Researcher: How does a binder grip a hydrophobic patch on two helices when charged side chains line its rim? The target is an ABM domain-containing protein from a Chloroflexota bacterium: MHARVTQFQVDSRDIDLDIAQGVFERLVVPEMRKQMGYEGSYLLRTQDGKGLLVALWESEDAAVSSEHNGFYAEQLGKLLPLLGRNPSERQSYDVTFADHPVPVA

The starting minibinder has 72 residues: DLEEVQRKLLPRLARYTRDGAASVLAILLFLRSHPNASEERKRAFVSRIVRFMAKKHGRDNPEEDIEFFLSL

Structure prediction before any mutation:
């Protein structure tokens, strides 16, 4: 499992990020679900407008394919008016460990 | 209801690229989620998004679209 981690900051505080999340949920996630090897996402946010999108892929090859086929650029274009600028950093990680607690009940 | 409003706006979206639908959705989400925002705040947000779309498509007169969205 491979993670693409995108870091961004919006110019306006929480309003622009709320709207960007709404667009992401409605117009980006359905398209991500269609990409070969997509395994899910986590959107992390702070109160001061920082965001971190962790996108999970079956393999590094799946993540690379989604970038080289123009998909990433198209989805980013949907969000750029709200972000005000390109994401500040984008990094790749191998997921080497994950722990998901089993519910006690 | 938001989806119906977006559908009624599709002909206006034909004036923009594929990502014009995202910008229209952003405006509609803002207006719905912040109905009590000041007129100045609403105008600032709508203007920023509409001018971004107009610049991307090389259009000189975004004001018609700005006033349209503010009238919703």
């Amino acid at each position: 499992m491979h993670a693409r981690v995108t870091q961004f900051q919006v110019d306006s505080r929480d309003i622009d990020l709320d709207i960007a999340q709404g667009v992401f949920e409605r117009l980006v996630v359905p398209e991500m679900r269609k990409q070969m090897g997509y395994e899910g996402s986590y959107l992390l946010r702070t109160q001061d407008g920082k965001g971190l999108l962790v996108a999970l892929w079956e393999s590094e090859d799946a993540a690379v394919s989604s970038e080289h086929n123009g998909f990433y650029a198209e989805q980013l274009g949907k969000l750029l008016p709200l972000l005000g600028r390109n994401p500040s950093e984008r990094q790749s990680y191998d997921v080497t460990f994950a722990d998901h607690p089993v519910p006690v009940a | 209801d938001l989806e119906e409003v977006q559908r009624k706006l599709l002909p206006r979206l034909a004036r923009y690229t594929r990502d014009g639908a995202a910008s229209v959705l952003a405006i509609l989400l803002f207006l719905r989620s912040h109905p009590n925002a000041s007129e100045e705040r609403k105008r600032a947000f709508v203007s920023r998004i509409v001018r971004f779309m107009a610049k991307k498509h090389g259009r000189d007169n975004p004001e018609e679209d700005i006033e349209f969205f503010l009238s919703l």

Modeller: The structures and outcomes here all come from prediction, not from measured binding. Binder helix 2 lays L25, A26, L29 and F30 across target I15, I19, V23, L27 and L82. Helix 3 adds F45, I49 and F52 around target L80, P81 and L82.

Researcher: Would D19->E and A21->Q, in binder helix 2, be worth keeping?

Modeller: Yes, predicted binding improves, so both stay. D19 only grazes target G77 and K78, whereas E19 rests against G77, perhaps through its longer reach. Q21 gives up alanine's faint touch on target L27. Neither change can take the credit alone.

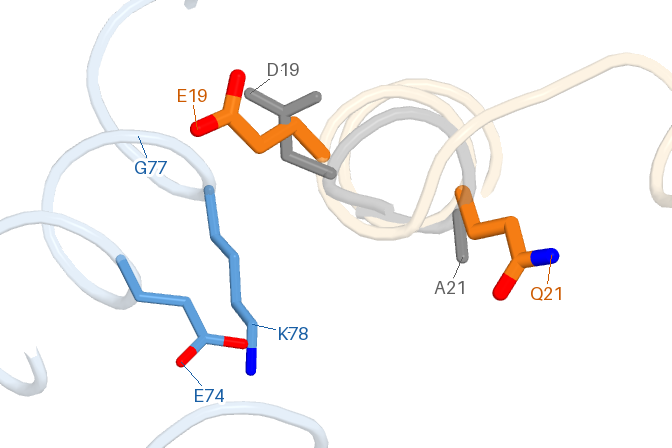
D19->E and A21->Q near target E74, G77 and K78, with old side chains gray, new ones orange and target residues blue. Only one of the repeated predictions is pictured each time, with dashes for its possible hydrogen bonds; some don't hold up in repeat predictions, and the text doesn't count them.

Researcher: Does it bind better with F45->K and R48->Q in helix 3?

Modeller: No, it is predicted to be far worse, with no reliable placement on the target. F45 covers target I19 and L82, while R48 pairs with target D16 and hydrogen-bonds to the P81 backbone. Putting a charge on that hydrophobic surface while removing a salt bridge is probably costly.

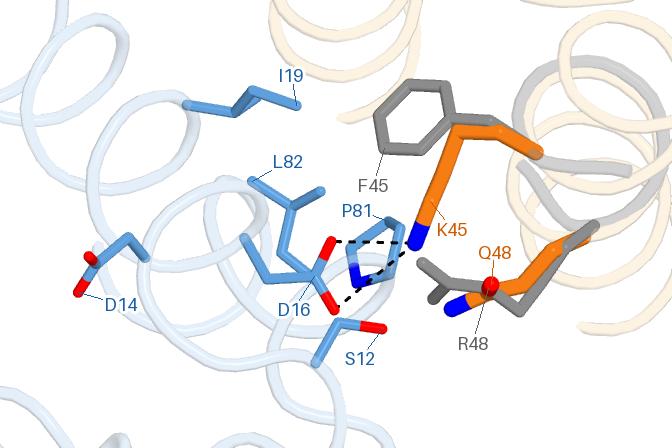
F45->K and R48->Q near target D16, I19, P81 and L82.

Researcher: Are F30->I in helix 2 and R41->Y in helix 3 deleterious?

Modeller: Yes, severely in the prediction, which finds no convincing complex. F30 lies against target I15 and I19, and R41 against I15. Reshaping both side chains may spoil the fit there.

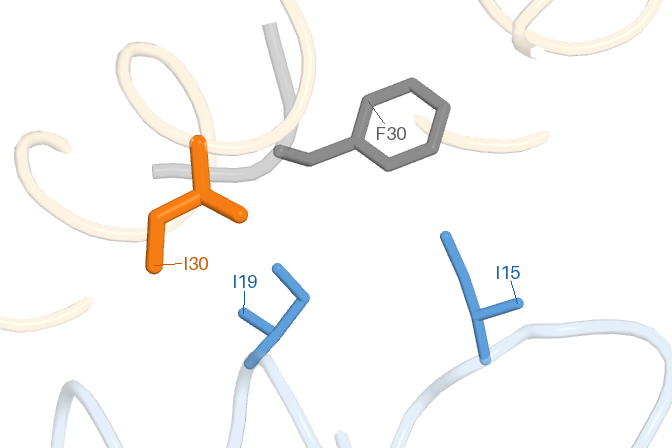
F30->I near target I15 and I19, with the mutant laid onto the earlier design's pose.

Researcher: What happens with E19->R, A22->E and L29->F, all in helix 2?

Modeller: Predicted binding deteriorates sharply, and the pose becomes uncertain. Beforehand, E19 meets target G77, A22 meets target K78, and L29 meets target I19, G22 and R26. All the replacements are larger, so crowding is plausible.

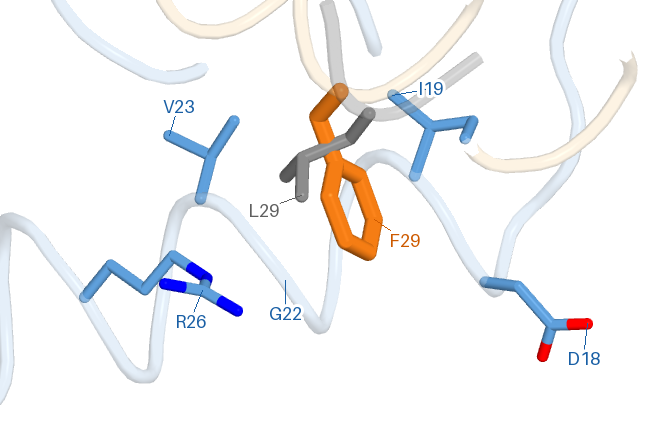
L29->F near target I19, G22 and R26.

Researcher: Would H34->R in a loop, R48->K in helix 3 and D65->E in helix 4 be worth adopting?

Modeller: Yes, modelled binding improves, making this the best design so far. Position 34 trades packing on target I15 for salt bridges to target D16 and D18. K48 loses arginine's bonds to target D16 and P81, F30 leaves target I15, and position 65 stays off the interface. Matching the acidic rim may outweigh those losses.

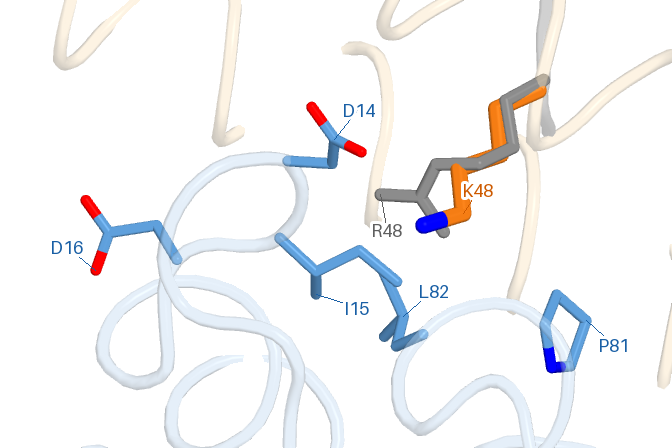
R48->K near target D14, I15, D16 and P81.

Researcher: Does it bind better on going back with E19->D, R34->H and K48->R?

Modeller: No, it is expected to bind worse. R48 regains its bonds to target D16 and P81, and D19 still meets target G77. But H34 returns to target I15 in place of R34's salt bridges, which again suggests that they matter.

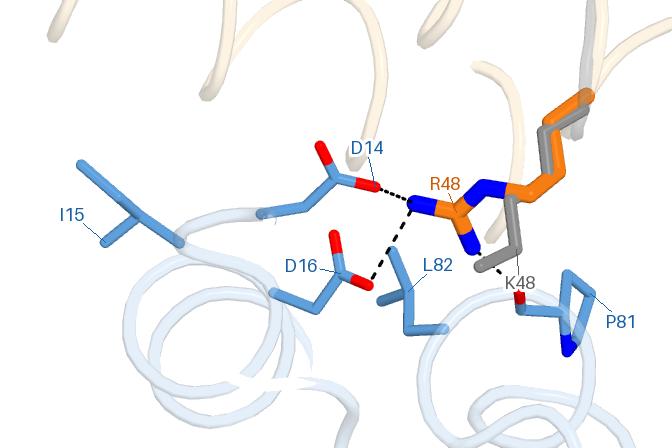
K48->R near target D14, I15, D16 and P81.

Researcher: Are L25->M and S33->A in helix 2, with F52->E in helix 3, deleterious?

Modeller: Yes, predicted binding falls steeply, and no dependable pose emerges. L25 sits on target V23, R26 and L27, S33 skims target I19, and F52 covers target L80 and P81. A carboxylate seems poorly suited to that last, nonpolar surface, though its effect is not isolated.

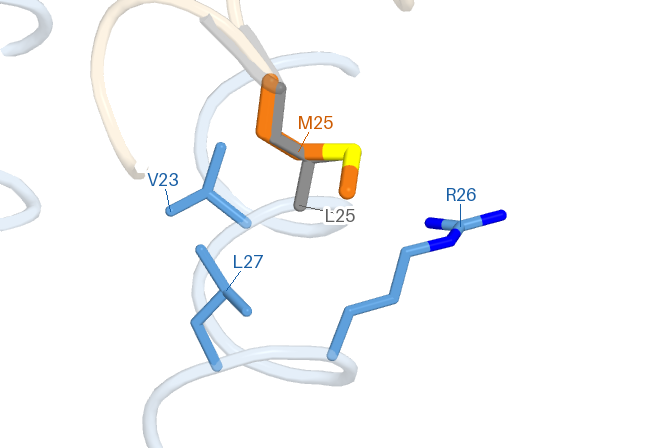
L25->M near target V23, R26 and L27.

Researcher: What happens with Y16->E and R18->G, in the loop before helix 2?

Modeller: Binding is predicted to improve, and both carry forward. Position 16 has no lasting contact either way. G18 loses arginine's salt bridge to target E74 and only brushes K78, while binder Q21 settles onto target L27. A more flexible loop might help seat the helix.

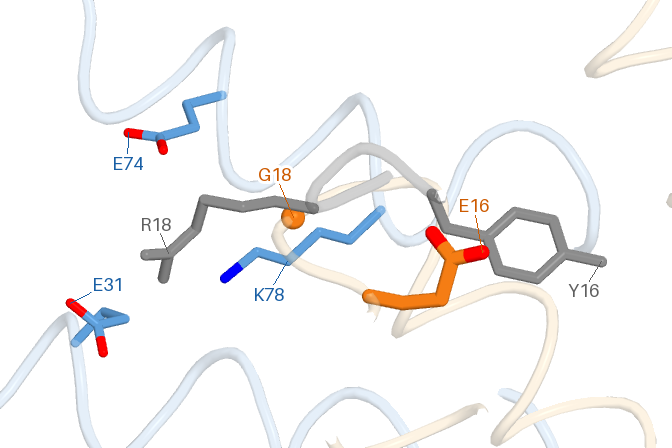
R18->G and Y16->E near target E31, E74 and K78.

Researcher: Would A22->V and A26->L in helix 2 be worth keeping?

Modeller: No, computed binding declines greatly, leaving no trustworthy placement. These alanines face target K78 and L82 respectively. Their methyl groups probably allow a close approach that larger side chains obstruct.

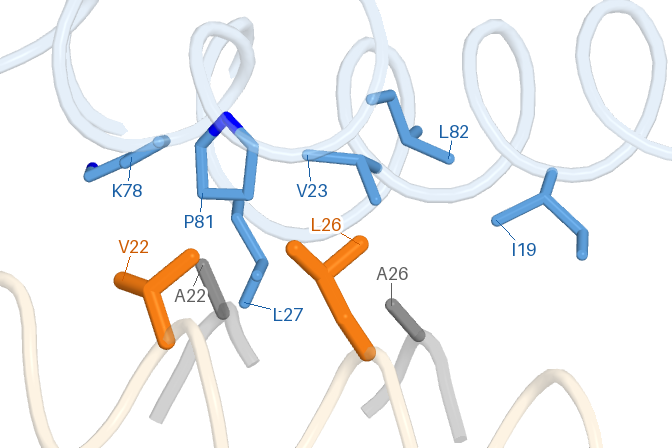
A26->L and A22->V near target V23, K78 and L82.

Researcher: Does it bind better with D1->G at the N-terminus, E39->R in helix 3 and E67->R in helix 4?

Modeller: No, the prediction is worse. None of these positions holds a target contact before or after. Binder E19 and Q21 lose their packing on target G77 and L27, but the contacts do not reveal why.

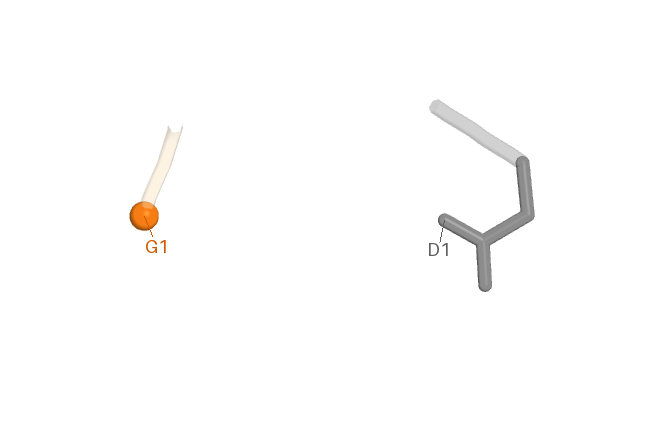
D1->G, with the old binder laid onto the new pose and no target residue close enough to draw.

Researcher: Are I49->W and K56->Q in helix 3 deleterious?

Modeller: Yes, strongly so in the model. W49 keeps isoleucine's contacts with target P81 and L82, and Q56 loses a slight touch on target G77. Binder K48 gains target D16 as R34 loses it, while binder Q21 and A26 leave target L27 and L82. The bulky indole may wedge helix 2 away.

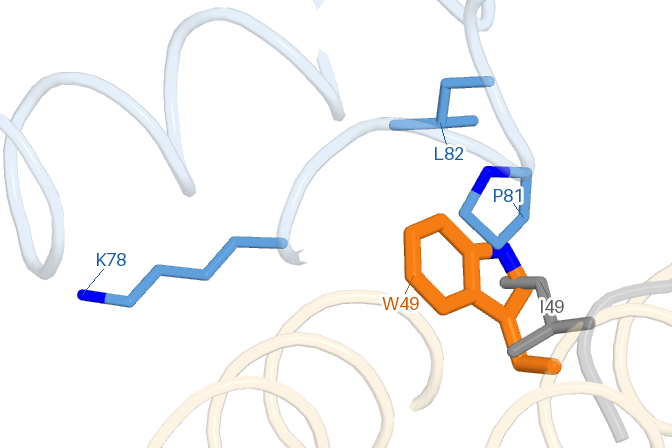
I49->W near target K78, P81 and L82.

Researcher: What happens when helix 3 carries R41->T, F45->Y and F52->I?

Modeller: Binding is expected to deteriorate. Position 41 has no stable contact either way, position 45 shifts from target L82 to I19, and I52 keeps target P81 but loses L80. Binder I49 also leaves P81, and K48 replaces R34 at target D16. Thinner cover over target L80 to L82 is a likely cause.

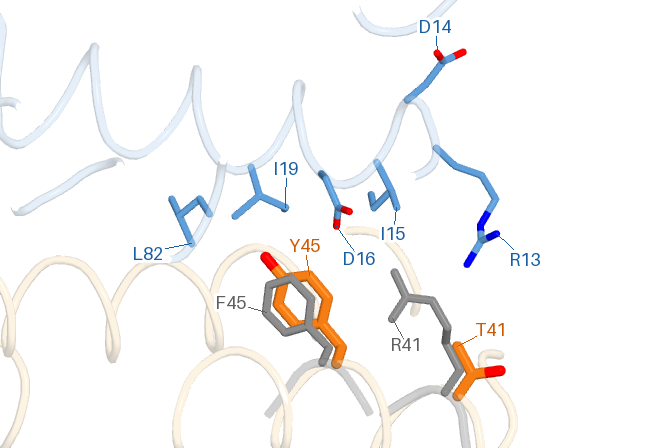
F45->Y and R41->T near target I15, D16, I19 and L82.

Researcher: Would E19->L and L29->F in helix 2 be worth adopting?

Modeller: No, predicted binding declines. F29 meets target I19 and G22 just as leucine does, but L19 loses target G77. Binder Q21 also leaves target L27, and the new contact of binder M53 with target P81 apparently fails to compensate.

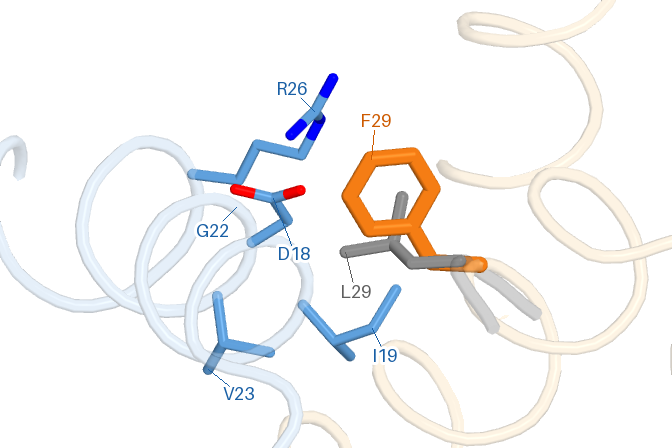
L29->F near target I19, G22 and V23.

Researcher: Does it bind better with L25->M and A26->E in helix 2, plus M53->I in helix 3?

Modeller: No, this mutant is predicted to be far worse. M25 keeps leucine's partners, and I53 loses a marginal contact with target P81. Where A26 meets only target L82, E26 also presses on target I19 and V23. Burying a carboxylate among these hydrocarbons is the likeliest problem.

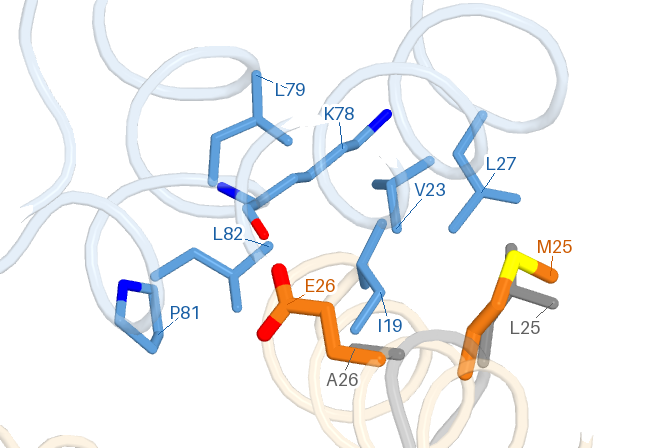
A26->E and L25->M near target I19, V23, L27 and L82.

Researcher: Are R34->N in the loop and F52->N in helix 3 deleterious?

Modeller: Yes, modelled binding is weaker than for the best design so far. N34 loses the salt bridge to target D16. N52 touches target P81 and hydrogen-bonds to its backbone, but loses L80. Binder F30, F45 and K48 gain target I15, I19 and D16 respectively, seemingly too little to replace the charge and the ring.

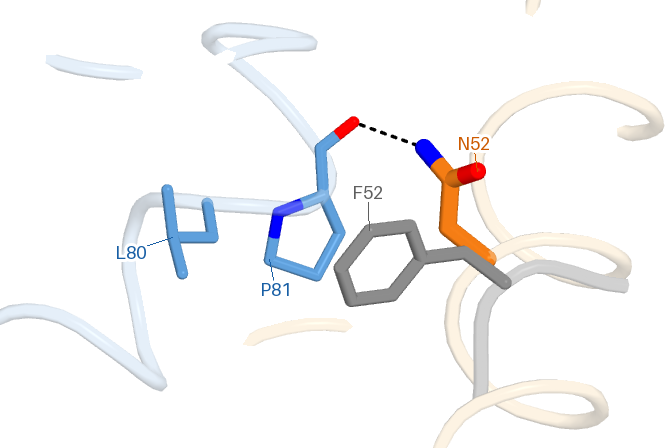
F52->N near target L80 and P81.

Researcher: What happens with D1->G at the N-terminus, Q6->Y in helix 1 and E67->R in helix 4?

Modeller: Predicted binding improves, and all three stay. None has a steady target contact before or after, and binder R32 now approaches the like-charged target R26, so contacts do not explain the gain. The earlier mutant with D1->G and E67->R fares worse, so the difference lies in adding Y6, retaining E39, or both.

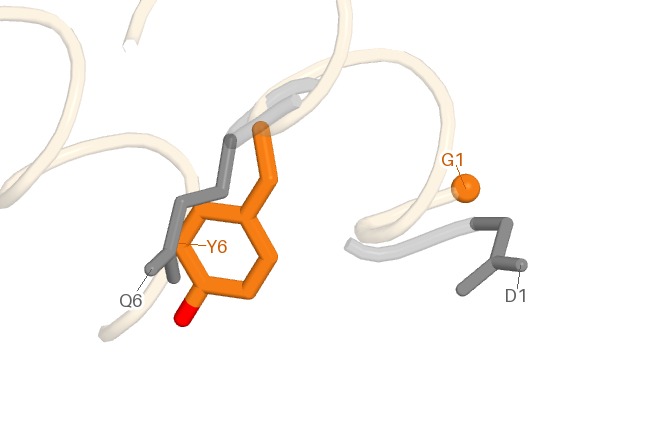
D1->G and Q6->Y, with no target residue close enough to draw.

Researcher: Which design is best overall?

Modeller: That last mutant, which has a confident modelled interface and is predicted to bind far better than the start. It carries D1->G, Q6->Y, Y16->E, R18->G, D19->E, A21->Q, H34->R, R48->K, D65->E and E67->R: GLEEVYRKLLPRLARETGEGQASVLAILLFLRSRPNASEERKRAFVSKIVRFMAKKHGRDNPEEEIRFFLSL

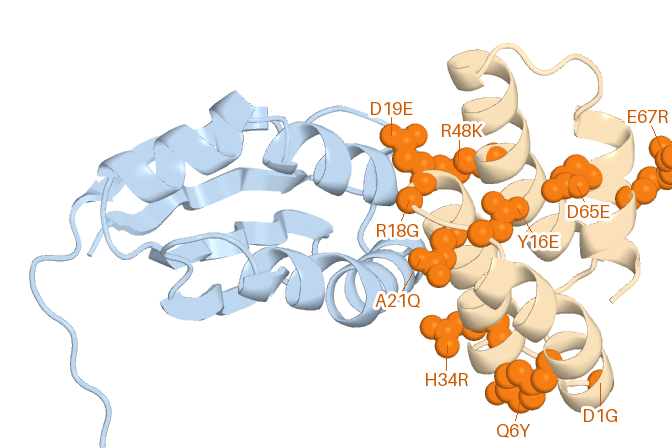
The final complex, with the target pale blue, the binder pale orange and side chains that differ from the start as orange spheres.

Researcher: So what does this target want from a binder?

Modeller: The predictions favor a closely fitted hydrophobic core. On helix 2, that means L25 on target V23 and L27, L29 and F30 around target I19, and small alanines at 22 and 26. On helix 3, it means aromatic F45 and F52 with aliphatic I49, together covering target L80 to L82.

At the rim, they favor positive R34 and K48, which end up paired with target D18 and D16, and the longer polar E19 and Q21 against target G77 and L27. The salt bridge to target E74 appears dispensable.

Because the changes come in groups, single-position lessons remain inferences. Still, the predictions argue against charge at binder positions 26, 45 and 52, extra bulk at 22, 26 and 49, and removing the rings at 30 and 52.